User: What surface does this nanobody cover on its target, a MarR family transcriptional regulator from Eubacteriales?

Target: MKNIGKMIHVIDVKLKRKIDRLADEYNLTLIQFIAMEHIFIASKKGDVFQRDLEAALDVRRSTISNVLGILENKGYIRRESVVCDARLKKLVLTSAGESTFIEFEQRLAQDEAQDFQVFTDDEMETLLRLLKRLSETIK

Starting nanobody: QVQLVESGGGLVQPGRSLRLSCAASGYTVSTKAMAWYRQAPGKQRELVASILPSGRTSYADSVKGRFTISRDNGKNTVYLQMNSLKPEDTAVYYCNVHGSDYWGQGTQVTVSS

In silico complex, binder last:
């Protein structure tokens, strides 16, 4: 039996452990960083609201409310009233939140590059192409 | 057990400077995101300054250009240099492992003529 699925799972577990250790240096969980990422990216296109993260992260409202509350208490995000409707509260990254997210992204990218040094550039290009094909085929 | 001890607060006139210190035990300040928060009476605690493991710093808009966060890894200590103090800076200042549950007693800063 060829065990490609199990190999992917083992690799994923190892990568998640490394990511968790890195996130601990910032006293954040992975879902908290993912929420910050979505706010960072989406805010370039317009105002970001809690319902947008509920949809993007595919999580229950109570879960995202807890995540956002933690981020607000840490000073990584703030809630602002929208000018035309004070009942709407948009989500904004603070400068601390943005700096933390950018540094985390940079360190994660550096760690990934170090892990994949075992491959040549051609091997890495092929691997990415094959993983993308597999990802798009599996329903 | 993590302990954070803030010091260096006091009563000062507007325009003067103070340097706050945060001595840490139970963890190493160089490997964690560290921050200063402040809380005025009747207000919520707010993030003032942070320093990341990389050494990158960030500041609240209200203090940018006046306050400087730094750390001395040899002394396991984080500092907040506060220049050009204003009455609006009056608060209890806390250092923290960036938003963790470990809070010290804080140090009072009062800026008054």
């Amino acid at each position: 039996m060829k065990n490609i699925g199990k190999m992917i799972h083992v690799i994923d577990v190892k990568l998640k452990r490394k990511i968790d250790r890195l996130a601990d240096e910032y006293n954040l969980t992975l879902i908290q960083f993912i929420a910050m990422e979505h706010i960072f990216i989406a805010s370039k296109k317009g105002d970001v609201f809690q319902r947008d993260l509920e949809a993007a992260l595919d999580v229950r409202r109570s879960t995202i409310s807890n995540v956002l509350g933690i981020l607000e208490n840490k000073g990584y995000i703030r809630r602002e009233s929208v000018v035309c409707d004070a009942r709407l509260k948009k989500l904004v990254l603070t400068s601390a939140g943005e700096s933390t997210f950018i540094e985390f992204e940079q360190r994660l990218a550096q760690d990934e590059a170090q892990d994949f040094q075992v491959f040549t550039d051609d091997e890495m290009e092929t691997l990415l192409r094959l993983l993308k094909r597999l990802s798009e085929t599996i329903k | 057990q993590v302990q954070l001890v803030e010091s260096g607060g006091g009563l000062v006139q507007p325009g003067r400077s103070l340097r706050l210190s945060c001595a840490a035990s139970g963890y190493t300040v160089s490997t964690k995101a560290m921050a200063w928060y402040r809380q005025a009476p009747g207000k919520q605690r707010e993030l003032v300054a942070s320093i990341l493991p990389s050494g990158r710093t960030s500041y609240a808009d209200s203090v940018k250009g006046r306050f400087t966060i730094s750390r001395d890894n040899g002394k396991n200590t984080v500092y907040l240099q506060m220049n050009s103090l204003k009455p609006e800076d009056t608060a209890v200042y806390y250092c923290n492992v960036h938003g963790s549950d470990y809070w010290g007693q804080g140090t009072q800063v009062t800026v008054s003529s």

Reply: It covers a patch of helices and loops formed by target residues D24 to N27, N73 to Y76, and the stretch from S95 to R107. Numbering is sequential along each chain, not an antibody scheme. All structures and binding changes here are predictions, not measurements.

User: Take binder mutations K32R and V97N. In CDR1, K32 forms a salt bridge and a backbone-directed hydrogen bond with target D24 and rests on E25. In CDR3, V97 grazes target N27.

Reply: Computed binding goes up, and this mutant becomes the reference, the design that later mutations build on. Both new residues keep the old contacts, which leaves the gain unexplained.

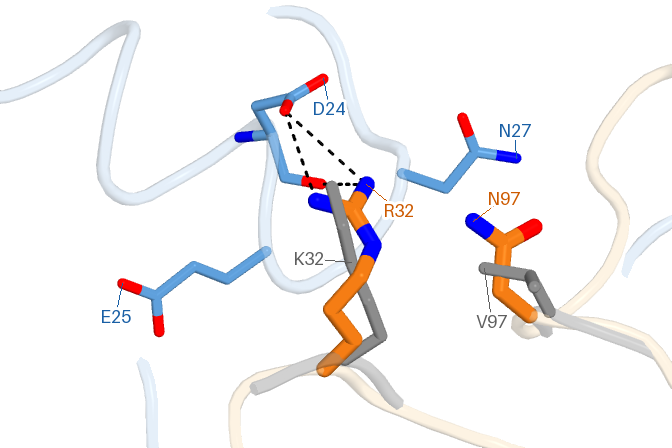
K32R and V97N near target D24, E25 and N27, with old side chains gray, new ones orange and target residues blue. Here and below, any dashes link polar atoms that lie close in one sampled model; the description keeps to bonds found in a majority of the models.

User: What about L52R with S54G in CDR2? L52 lies against target Y26, S99 and E103, and S54 hydrogen-bonds to E103.

Reply: The pair is predicted to be severely damaging. No reliable pose emerges. Arginine may fit poorly where leucine sat, and glycine lacks serine's hydroxyl.

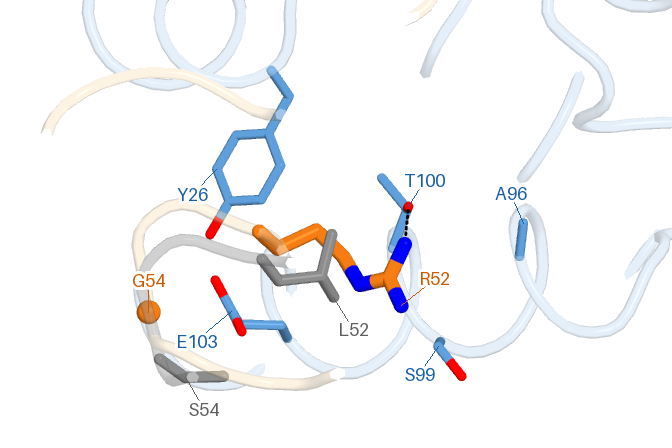
L52R and S54G with target Y26, S99 and E103.

User: And R56N with H98N? Binder R56 skims target S99 and E103, while H98 sits against target Y76 and hydrogen-bonds to it.

Reply: Computed binding rises, making this the reference. N56 only brushes E103. N98 keeps the Y76 contacts, bonds to the backbone of target Y26, and uses its own backbone to reach target N27 and K74. The compact amide probably suits this polar niche, though N56 may contribute.

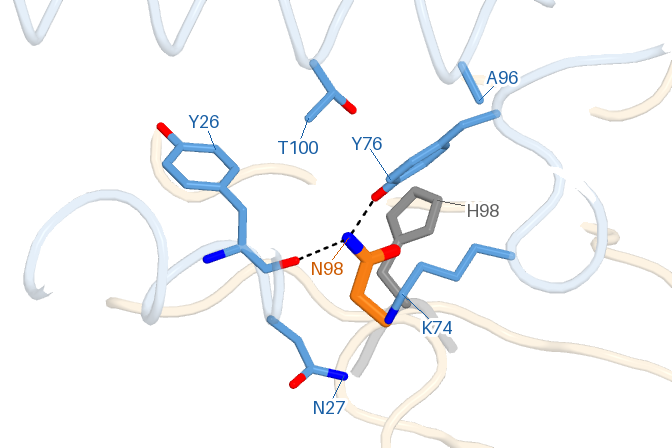
H98N among target Y26, N27, K74 and Y76.

User: How about L52I and N97Y? Binder L52 now touches target Y26, S99, T100 and E103, and N97's backbone bonds to target N27.

Reply: Computed binding falls steeply. Y97 adds hydrogen bonds to the backbones of target D24 and N27, but I52 loses Y26 and T100. Isoleucine branches closer to the backbone and may fill the space less well.

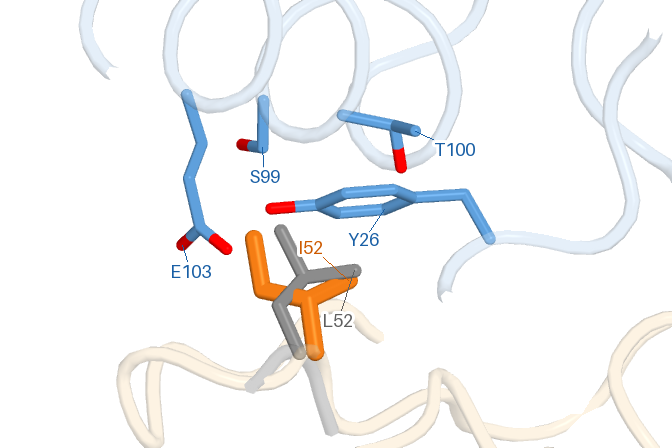
L52I beside target Y26, S99, T100 and E103.

User: What do P53K and S58P do? In CDR2, P53 rests on target Y26 and S58 on target A96.

Reply: They are predicted to be very damaging. K53 forms a salt bridge with target E25 but approaches the like-charged R107, while P58 touches target A96 and S99. Binder positions 52 and 53 both lose Y26, and N98 loses its K74 bond. Moving a proline may reshape the loop.

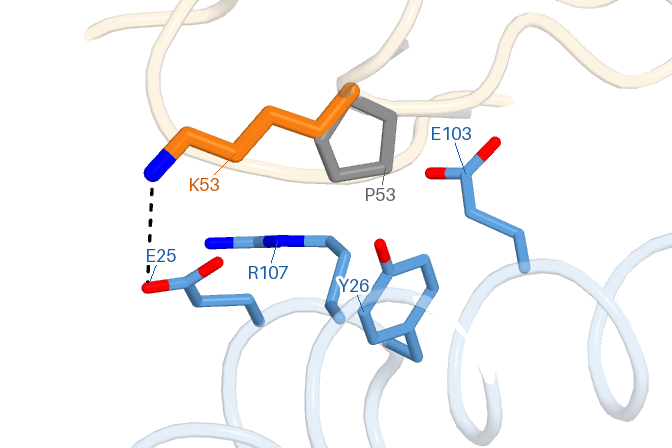
P53K with target E25, Y26, E103 and R107.

User: Consider N56E and N98Y. Binder N56 grazes target E103, and N98 bonds to target Y26, N27, K74 and Y76.

Reply: Computed binding drops sharply. Y98 still touches Y76, but only the K74 hydrogen bond survives, suggesting the ring cannot replace the amide. E56 also brings negative charge near E103.

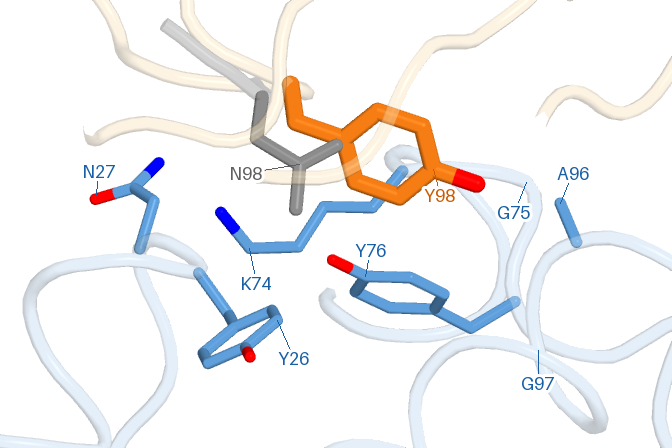
N98Y with target Y26, N27, K74 and Y76.

User: And S58D with N97S? Binder S58 touches target A96, and N97's backbone bonds to target N27.

Reply: These are predicted to be tolerated, with about the same binding, so the reference stays. D58 hydrogen-bonds to target S95 and the backbone of A96, without a net gain for the pair. S97 keeps the N27 bond, which needs no particular side chain.

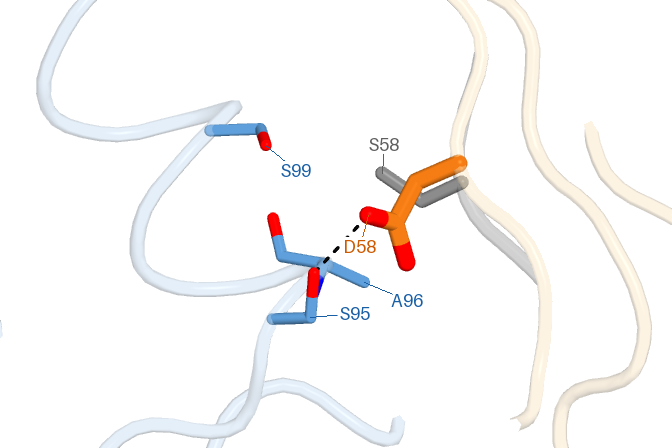
S58D near target S95, A96 and S99.

User: What happens with T31I and N98I? In CDR1, T31 brushes target E25, while binder N98 has its bonds to target Y26, N27, K74 and Y76.

Reply: Computed binding goes down. I31 remains peripheral. I98 touches Y76 and keeps only the backbone bond to N27. The likely cost is a side chain unable to hydrogen-bond.

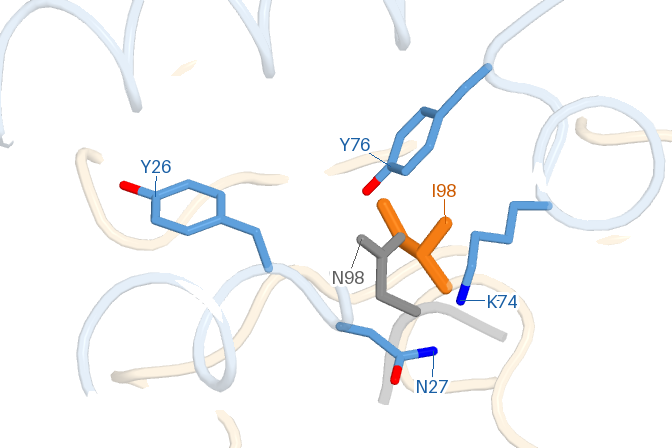
N98I with target Y26, N27, K74 and Y76.

User: What of L52F with S58P? Binder L52 contacts target Y26, S99, T100 and E103, and S58 contacts A96.

Reply: The predicted damage is large. F52 keeps the same partners, but P58 shifts to target S99, framework L47 moves from target G75 to A96, and binder S54 loses its backbone bond to E103. The larger ring or the rigid proline may displace CDR2.

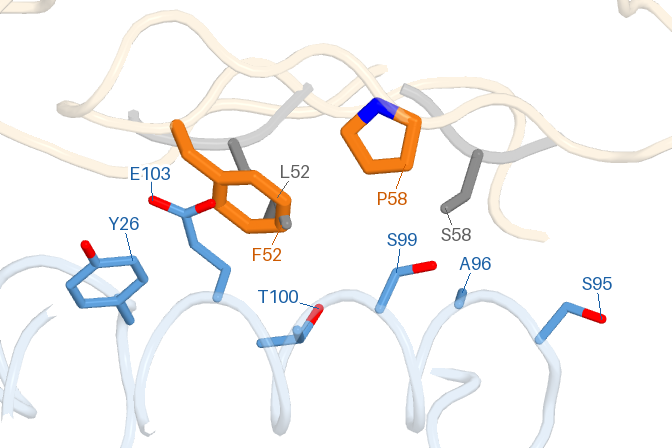
L52F and S58P with target Y26, A96, S99 and E103.

User: How do S50T and S100G fare? In CDR2, S50 skims target A96, and in CDR3, S100 skims target N27 and K74.

Reply: They are predicted to be advantageous, and the mutant becomes the reference. Both positions still make only glancing contact, with T50 also reaching target Y76, but binder N56 gains a hydrogen bond to target E103. The benefit may be indirect, through how the loops settle.

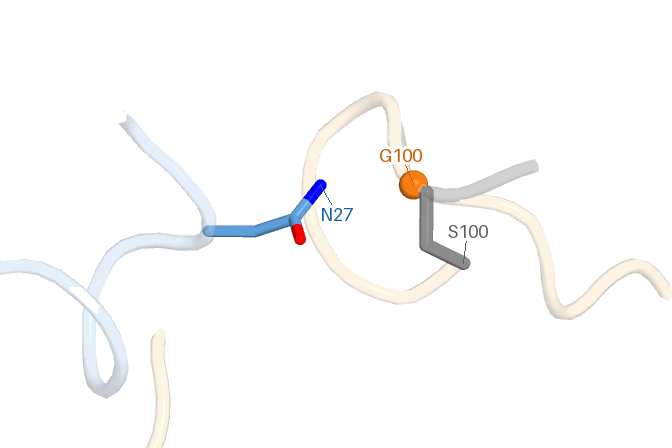
S100G near target N27.

User: Take P53M and N56R. Binder P53 lies on target Y26, and N56 bonds to target E103.

Reply: Computed binding goes down a long way. M53 touches target E25 and Y26, yet binder A33 loses Y26. R56 rests on target S99 and gives up the E103 bond despite its complementary charge. That loss, or the loss of proline's rigidity, could be responsible.

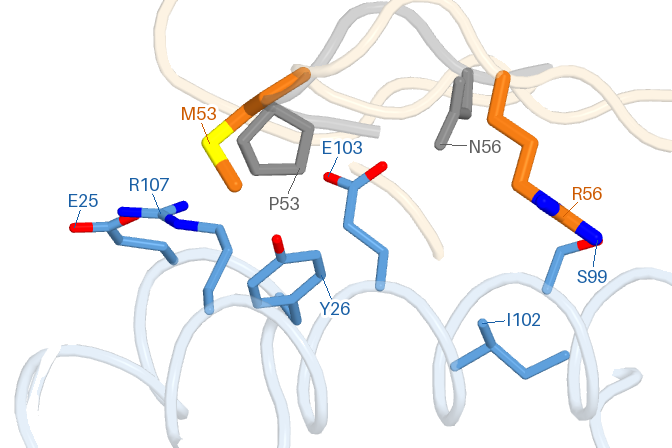
P53M and N56R with target E25, Y26, S99 and E103.

User: And T31S with G100S? Binder T31 grazes target E25, and G100 grazes target N27 and K74.

Reply: This mutant is predicted to be damaging. S31 still grazes E25, and S100 only N27. Such faint contacts explain little, though the result fits a preference for glycine at binder position 100.

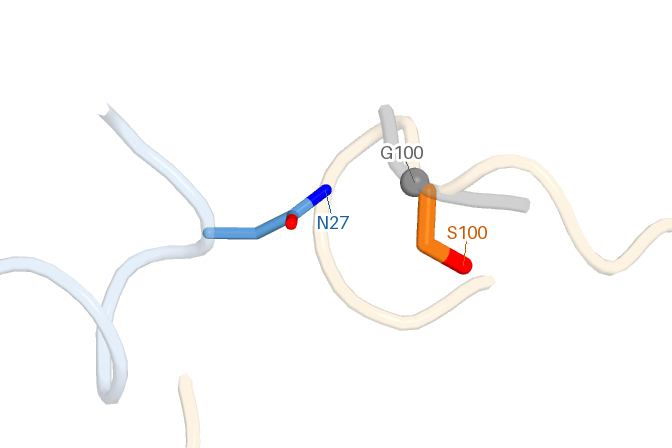
G100S near target N27.

User: What about A33G and G99R? Binder A33 touches target Y26 and shares a backbone hydrogen bond with E25. Binder G99 bonds through its backbone to target K74.

Reply: There is a large fall in computed binding. G33 keeps the E25 bond but loses Y26. R99 forms a salt bridge with target D24 and lets go of K74. The new charge pair apparently cannot make up for the lost methyl group and backbone bond.

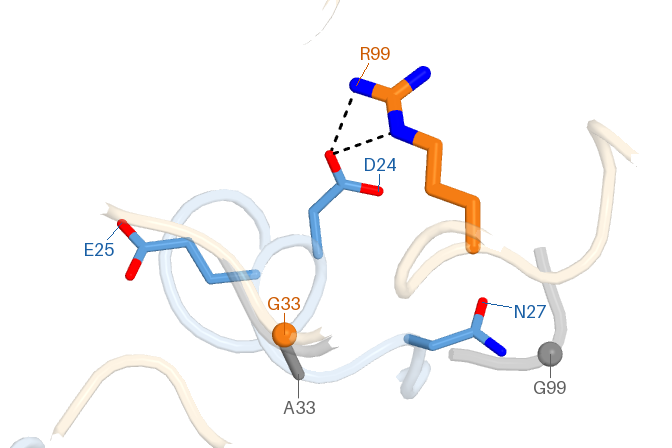
G99R and A33G near target D24, E25 and N27, with the old binder laid onto the new pose.

User: What do T50S and N97V do? Binder T50 lightly touches target Y76 and A96, and N97 now only brushes target N27.

Reply: Computed binding declines with these two reversions. S50 no longer reaches Y76, but V97 lies against N27 and bonds to it through its backbone, and binder S58 gains a bond to target S99. The contacts do not account for the decline.

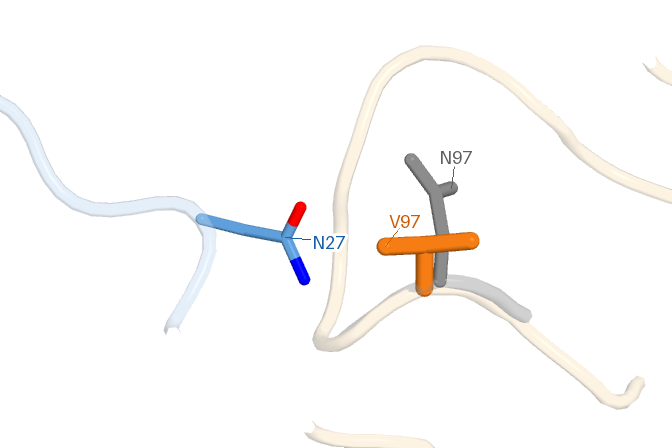
N97V beside target N27.

User: And N98R with G100M? Binder N98 bonds to target Y26, K74 and Y76, while G100 skims target N27 and K74.

Reply: They are predicted to be highly damaging. The complex has no dependable pose, possibly because two long side chains crowd CDR3 away from the target.

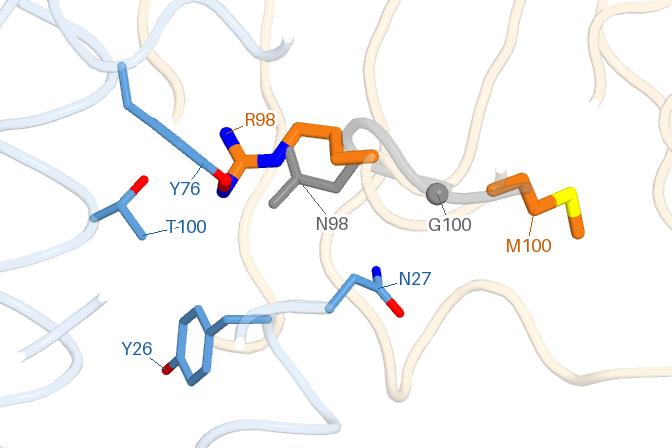
N98R and G100M with target Y26, N27 and Y76.

User: Which design comes out best overall?

Reply: The reference carrying K32R, S50T, R56N, V97N, H98N and S100G. Its computed binding is far above the start, with moderate confidence in the modelled interface.

Final nanobody: QVQLVESGGGLVQPGRSLRLSCAASGYTVSTRAMAWYRQAPGKQRELVATILPSGNTSYADSVKGRFTISRDNGKNTVYLQMNSLKPEDTAVYYCNNNGGDYWGQGTQVTVSS

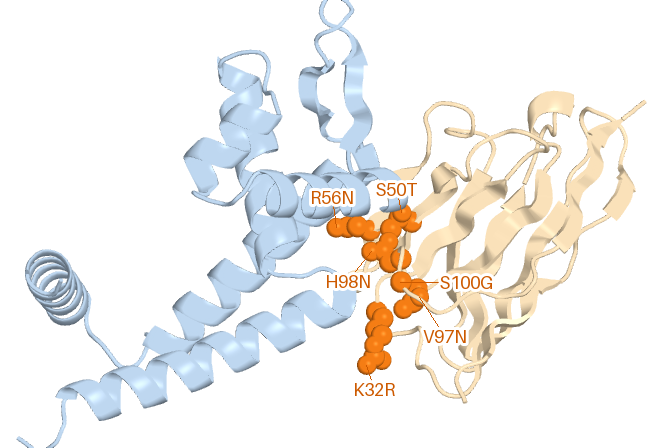
The final complex, with the target pale blue, the binder pale orange and side chains that differ from the start as orange spheres.

User: So what does this target want from a binder?

Reply: Mutations come in pairs, so individual preferences are inferred. The predictions favor snug nonpolar contact with target Y26 from binder A33, L52 and P53, with A33 also bonding to the E25 backbone. They favor small, neutral polar side chains, binder S54 and N56, facing target E103.

In CDR3 they favor asparagine at 98, linking target Y26, K74 and Y76, followed by glycines at 99 and 100. Framework Y37 and L47, never varied, cover target K74 to Y76. Binder positions 58 and 97 appear to accept other small polar residues.

They disfavor replacing binder L52 or P53, proline at 58, and bulky side chains at 98 to 100. They also disfavor trading close packing and hydrogen bonds for new salt bridges to target D24 or E25.